# Minibinder mutations against a Streptomyces DUF3846 protein

The starting design is an 88-residue minibinder that rests its third and fourth helices against a DUF3846 domain-containing protein from Streptomyces.

Target: MTDPAVALAIPPLDPQARITASQSSALTLPDRGQYAWLQEQVGGLPEPAYYHPDAVLHVHGNGQAERLPLNPVAWTLASAWRGAQLPYPLFGTVLITGDEDQDGNFIPLSAPLADQTQNAIAAATAWWRDNYFHLPVWPFSLDSPAFAPAITTTRLAV

Starting design: SLDPLLDVLDELPGMTTGELEAAHADLQARYADSDDDVIRTVGNFGDALRRAMKEKNAGNMGEFRRKLPRAKPWYRRLVAAIREREAR

Co-folded model of the target and the binder:
Amino acid sequence: MTDPAVALAIPPLDPQARITASQSSALTLPDRGQYAWLQEQVGGLPEPAYYHPDAVLHVHGNGQAERLPLNPVAWTLASAWRGAQLPYPLFGTVLITGDEDQDGNFIPLSAPLADQTQNAIAAATAWWRDNYFHLPVWPFSLDSPAFAPAITTTRLAV
Amino acid sequence: SLDPLLDVLDELPGMTTGELEAAHADLQARYADSDDDVIRTVGNFGDALRRAMKEKNAGNMGEFRRKLPRAKPWYRRLVAAIREREAR
């Protein structure tokens, strides 16, 4: 574990726990069978999203239609990376890897980016834990300025 | 291509960065009042284009050609979403 090929997972919120803990997990990115591994982690067919020049978010392609749990922490990270509050929610477990190499395989996150991303996820998680119950229902008010501090806090934590 | 909207995918490699930006902006404007899934699809298409356009602007044409196909699945998803809504 001391020098893993790092990928990060952001689990969705547990609806029954409400906002107990949405914690990132550091995972070992396999060097073979990545598609099957990503599909297992995401719980379905993953779609790569490019919110950051050096990282890829792997998101369930049908998460809304399949009614997967909401992932406001991943939403906050993606909004911070895009530089704009996303006007749509994210659903399910989100995986984060580095970019694709020349053969189309995903590489691990660099150590600096992995550290920065873990700090950002922690800041977003803490913000949502402190604020979730004081806000409008998040997926119906995505353009609300009430969510801007989550994104700012997440951006500054890198 | 079976769908003429998908012909755009063959045109993307020949576009300038200004044309690619315009193509994304036109989709944003056209689908601004759509549901979340369509808006996400257009946004993610634009993100993939932006990463490719950054390489083209830096003179890295090989990287541009390698990265530009990342936008294709998002555009295919958009066309599928448009066709599904037309069938309603």

On helix 3, binder D36, I39 and R40 cover the target's P87–P89 loop, N44 hydrogen-bonds to target Y51, and A48 touches target Y50. Binder D47 and R51 form salt bridges with target R82 and D99, respectively. On helix 4, binder W74 lies along the target's E47–A49 strand, while R70 pairs with target D99 and E100, and R77 with target E47. All structures and binding changes here are computed, with nothing measured in the lab.

1. N44W/R77L reads as a large loss for predicted binding. Binder N44 gives up its hydrogen bond to target Y51, and leucine cannot reproduce R77's salt bridge to target E47. The variant has no reliable pose, so the effects of the two hydrophobic replacements cannot be separated. The starting design remains the running best.

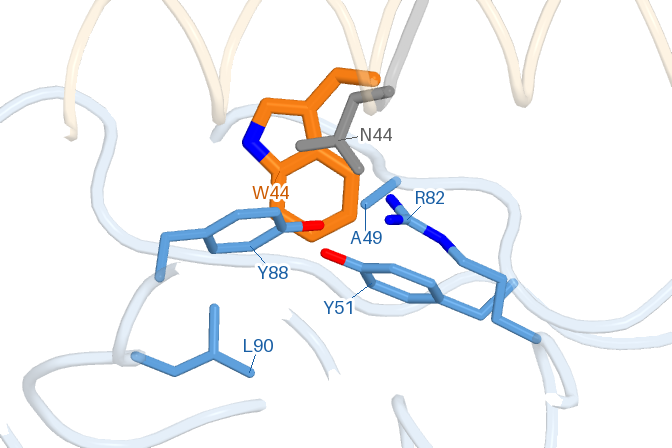
N44W laid onto the earlier pose near target Y51, R82 and Y88, with the old side chain gray, the new one orange and target residues blue. Throughout, dashed lines are the polar contacts of just the one model drawn; some don't hold up in repeat predictions, and the text doesn't count them.

2. Model output for W74R: greatly impaired binding to the target. Arginine keeps the hydrogen bond to the target P48 backbone and adds one to target Y50, but loses tryptophan's packing against target E47 and A49. Binder N44 also releases target Y51. In this pose, the broad ring may help seat the binder on the strand. The mutation is dropped.

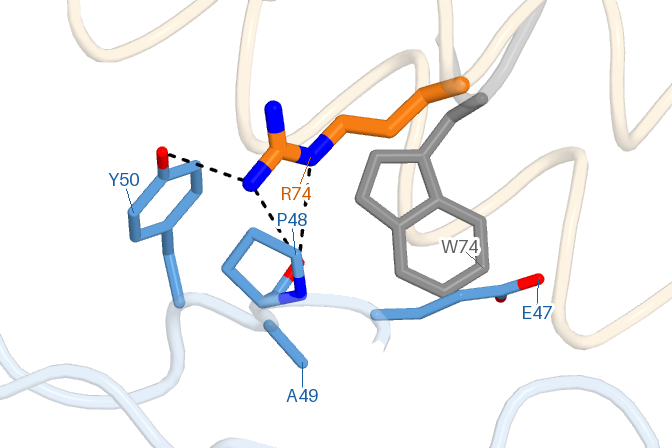
W74R beside target E47, P48, A49 and Y50.

3. Modeling suggests that, with L78R, the binder gains affinity. On helix 4, L78 has no consistent target contact, whereas arginine forms a salt bridge with target E47 and hydrogen-bonds to target N62 and the G61 backbone. The pose shifts, bringing binder D36 against target Q64 and binder D37 against target N62. Either the new bonds or the reseating could account for the gain. This variant becomes the running best.

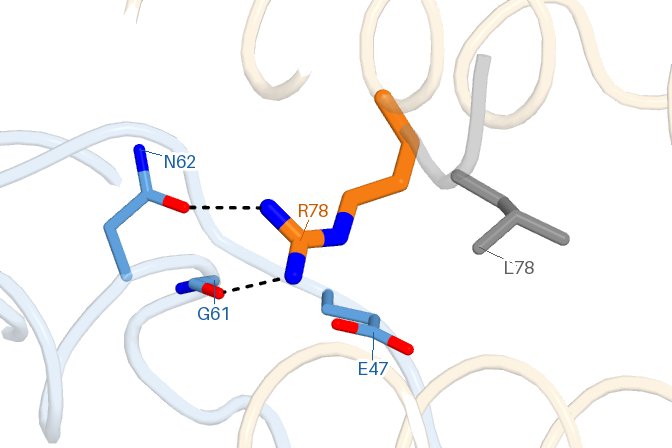
L78R near target E47, G61 and N62, with the old binder laid onto the new pose.

4. D35Y/A48F comes out as a large predicted loss for binding. Binder position 35, in a loop, goes from grazing target Q64 to resting against it, and position 48 meets target Y50 both before and after. Elsewhere, binder K72 loses its salt bridge to target E100. The two rings may disturb the fit, although the contacts do not show which is responsible. Neither is kept.

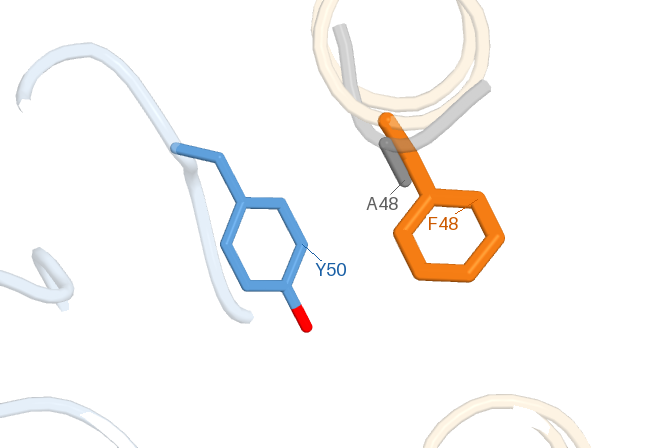
A48F beside target Y50.

5. For I39V/G43S, the model reports essentially unaltered binding. Valine touches target Y88 as isoleucine does. Serine adds a hydrogen bond to target R82 and leans on Y88, which glycine only brushes. These modest changes to helix 3 appear tolerated together, but the added bond brings no net benefit, and the running best is unchanged.

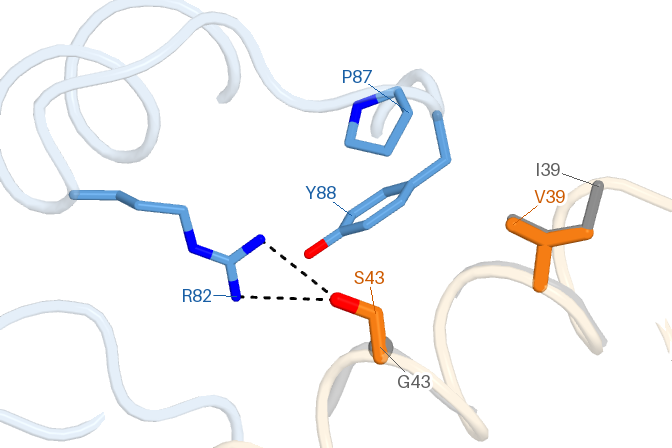
I39V/G43S near target R82, P87 and Y88.

6. Modeling suggests that, with R78P, the binder retains its affinity. Proline loses the bonds to target E47, G61 and N62 and scarcely reaches G61, while binder D37 gains a backbone hydrogen bond to target Q64. Arginine's bonds therefore seem dispensable, and the gain in variant 3 may owe more to removing leucine or shifting the pose. R78 stays in the running best.

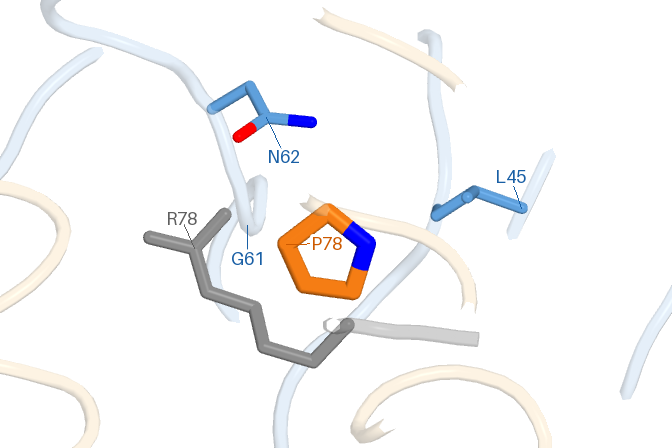
R78P near target L45, G61 and N62, with the old binder laid onto the new pose.

7. I39F/N44A amounts to a severe loss for predicted binding. In the running best, binder I39 touches target Y88, and N44 hydrogen-bonds to target E47 and Y51. Alanine cannot make those bonds, and phenylalanine needs more room than isoleucine. As in variant 1, no dependable pose emerges. This hints that N44 matters, though both variants carry a second mutation. The pair is discarded.

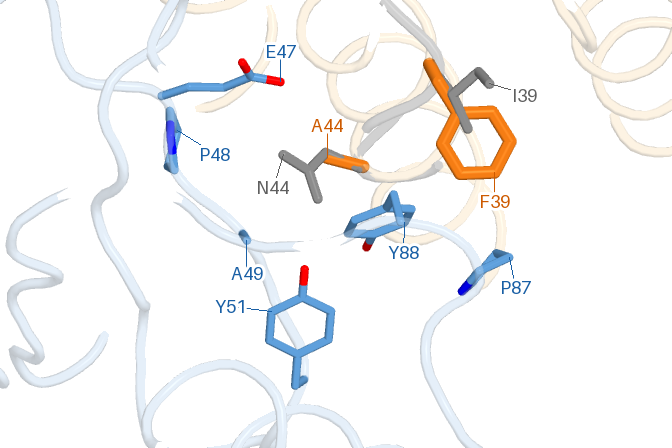
I39F/N44A laid onto the earlier pose near target E47, A49, Y51 and Y88.

8. Model output for D36E/R78G: sharply impaired binding. Binder D36, which sits against target Q64 and P89, becomes a longer acid, and glycine removes the side chain that bonds to target E47, G61 and N62. Glycine may also loosen helix 4, but proline is tolerated at the same position. With no trustworthy pose, the cause remains open, and neither mutation is carried forward.

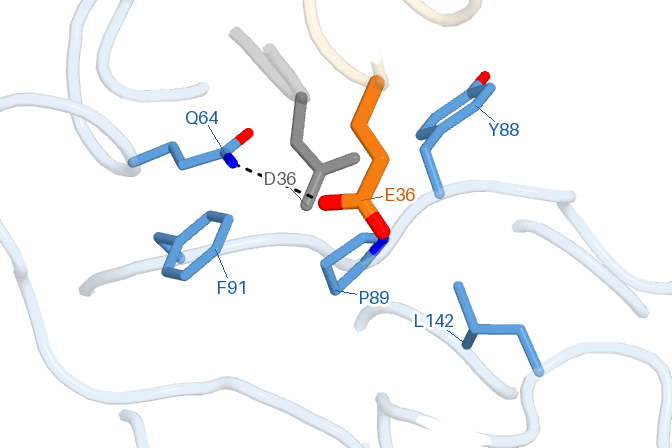
D36E near target Q64, Y88, P89, F91 and L142.

9. Modeling suggests that, with D37P/R51K, the binder loses much of its affinity. Binder D37 hydrogen-bonds to the backbone of target G63, Q64 and A65, whereas proline makes no lasting contact. Binder R51 lies against target Y50 and pairs with D99, whereas lysine meets target Y88 in a different pose. Losing anchors at both ends of this stretch of helix 3 plausibly displaces the binder. The running best stands.

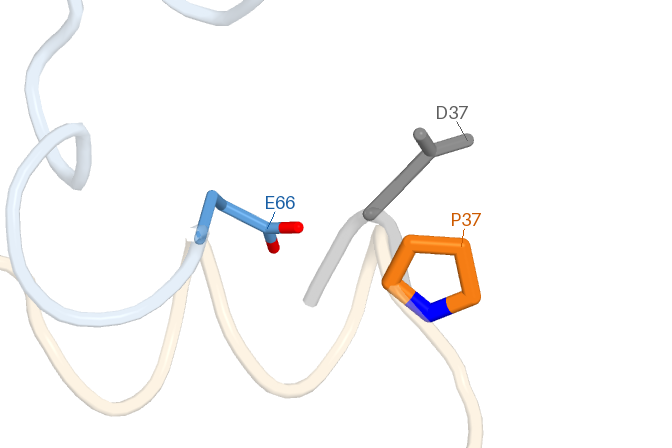
D37P with target E66, showing the old binder laid onto the new pose.

10. R40W/R51I is a large predicted loss for binding. Both new side chains find surfaces: tryptophan against target E47, V59 and Y88, and isoleucine along target Y50–P53. However, the arginines' salt bridges to target E47 and D99 disappear, the pose shifts, and binder D36 loses its backbone bond to target Q64. Hydrophobic contact apparently does not compensate, and the pair is dropped.

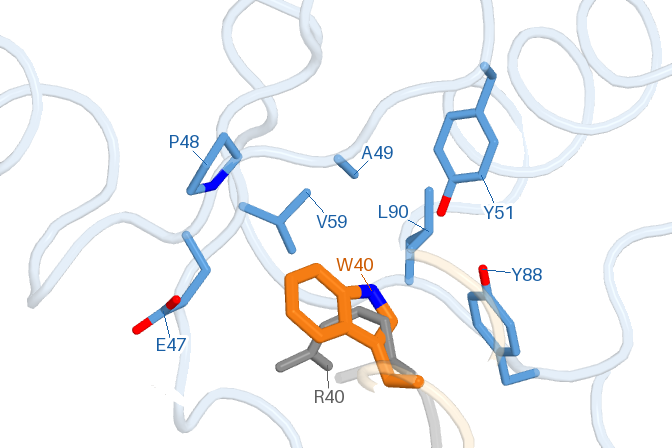
R40W among target E47, A49, Y51, V59, Y88 and L90.

11. For D36W/W74R, the model reports improved binding. Binder W36 keeps aspartate's contacts with target Q64 and P89 and extends across the hydrophobic Y88, F91 and L142. Binder R74 still touches target P48 and now hydrogen-bonds to target Y50. Binder R74 and R70 both pair with target E100, replacing binder K72. Since W74R alone does poorly in variant 2, its effect seems to depend on context, or D36W outweighs it. Both mutations join L78R in the running best.

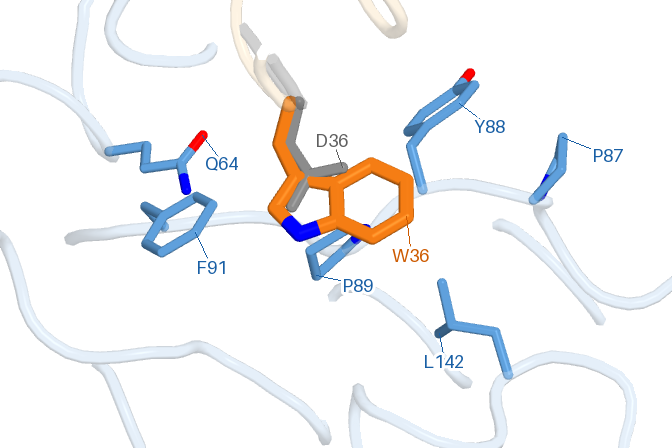
D36W near target Q64, Y88, P89, F91 and L142.

12. Modeling suggests that, with R40M/P69A, the binder gains affinity. Methionine gives up arginine's salt bridge to target E47 and its bonds to the target backbone, but stays against target V59 and Y88. A flexible, uncharged chain may suit those hydrophobic neighbors. Binder position 69 has no stable target contact in either form, though replacing proline could steady helix 4. Neither effect is isolated, and both mutations enter the running best.

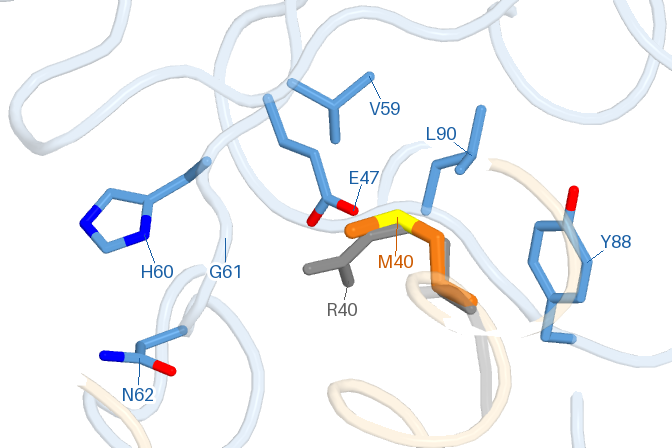
R40M among target E47, V59, G61, Y88 and L90.

13. R78E/R85L looks like a non-event for predicted binding. Glutamate replaces the salt bridge to target E47 with a nearby like charge, and binder position 85 moves from target A65 to N62. New contacts, including a hydrogen bond from binder R77 to target Y35, may offset the repulsion. Position 78 again seems not to require arginine. The running best is unchanged.

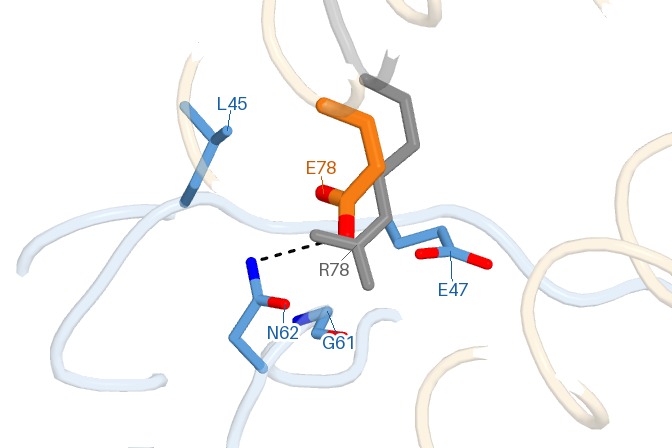
R78E near target L45, E47, G61 and N62.

14. Model output for W36P: binding about the same. Proline keeps the packing against target Q64 and P89 but gives up target Y88, F91 and L142, along with the backbone bond to Q64. Tryptophan's wider reach thus appears unnecessary here, which cautions against crediting it for variant 11. W36 stays.

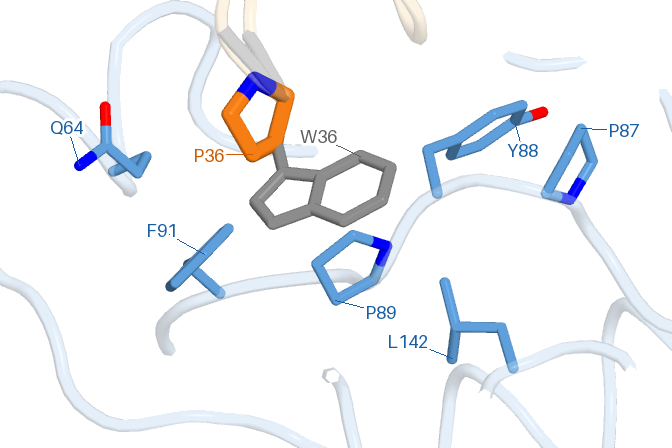
W36P near target Q64, Y88, P89, F91 and L142.

15. Modeling suggests that, with M40W/R74M, the binder suffers a large drop in affinity. Tryptophan adds target A49 and L90 to the contacts at position 40, while M74 keeps target P48 but loses the salt bridge to E100. Binder D37 also slips off target G61 and N62. Excess bulk, lost charge or both could be responsible. Neither mutation is kept.

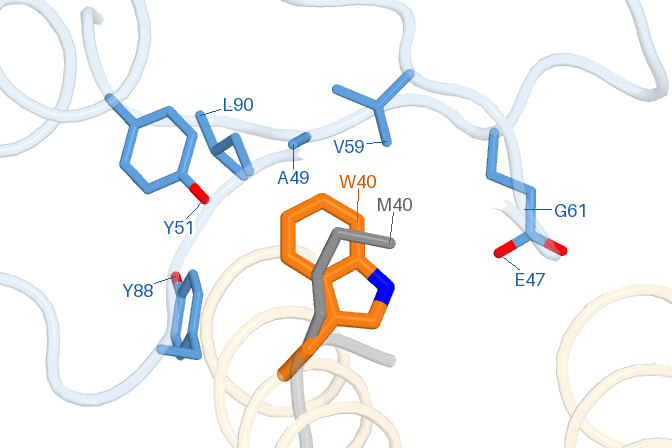
M40W among target A49, V59, Y88 and L90.

The best design overall is variant 12, which carries D36W/R40M/P69A/W74R/L78R. Its interface is confidently modeled, and its predicted binding is far better than that of the starting design.

Final design: SLDPLLDVLDELPGMTTGELEAAHADLQARYADSDWDVIMTVGNFGDALRRAMKEKNAGNMGEFRRKLARAKPRYRRRVAAIREREAR

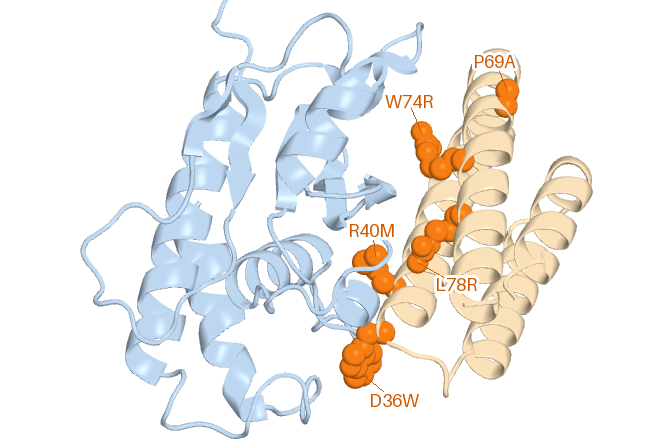
The final complex, with the target pale blue, the binder pale orange and side chains that differ from the start shown as orange spheres.

Against this target, the predictions favor a helix 3 that combines polar anchors with moderately sized hydrophobic residues. The anchors are binder D37 at the target's G63–A65 backbone, N44 at target E47, D47 at target R82 and R51 at target D99, although none is mutated alone. Between them, isoleucine or valine suits binder position 39 against target Y88, methionine suits position 40 against target V59 and Y88, and alanine suits position 48 against target Y50. Binder position 36 accepts tryptophan or proline beside target Q64 and P89.

On helix 4, the favored design has arginines at 70 and 74 facing target E100, though R74 fares well only alongside other mutations. Binder position 78 does better with arginine than leucine, yet also tolerates proline or, with R85L, glutamate. With the caveat that the evidence comes from paired mutations, the predictions advise against large aromatic residues at binder positions 39, 40, 44 and 48, and against removing the polar side chains at 37, 44 and 51.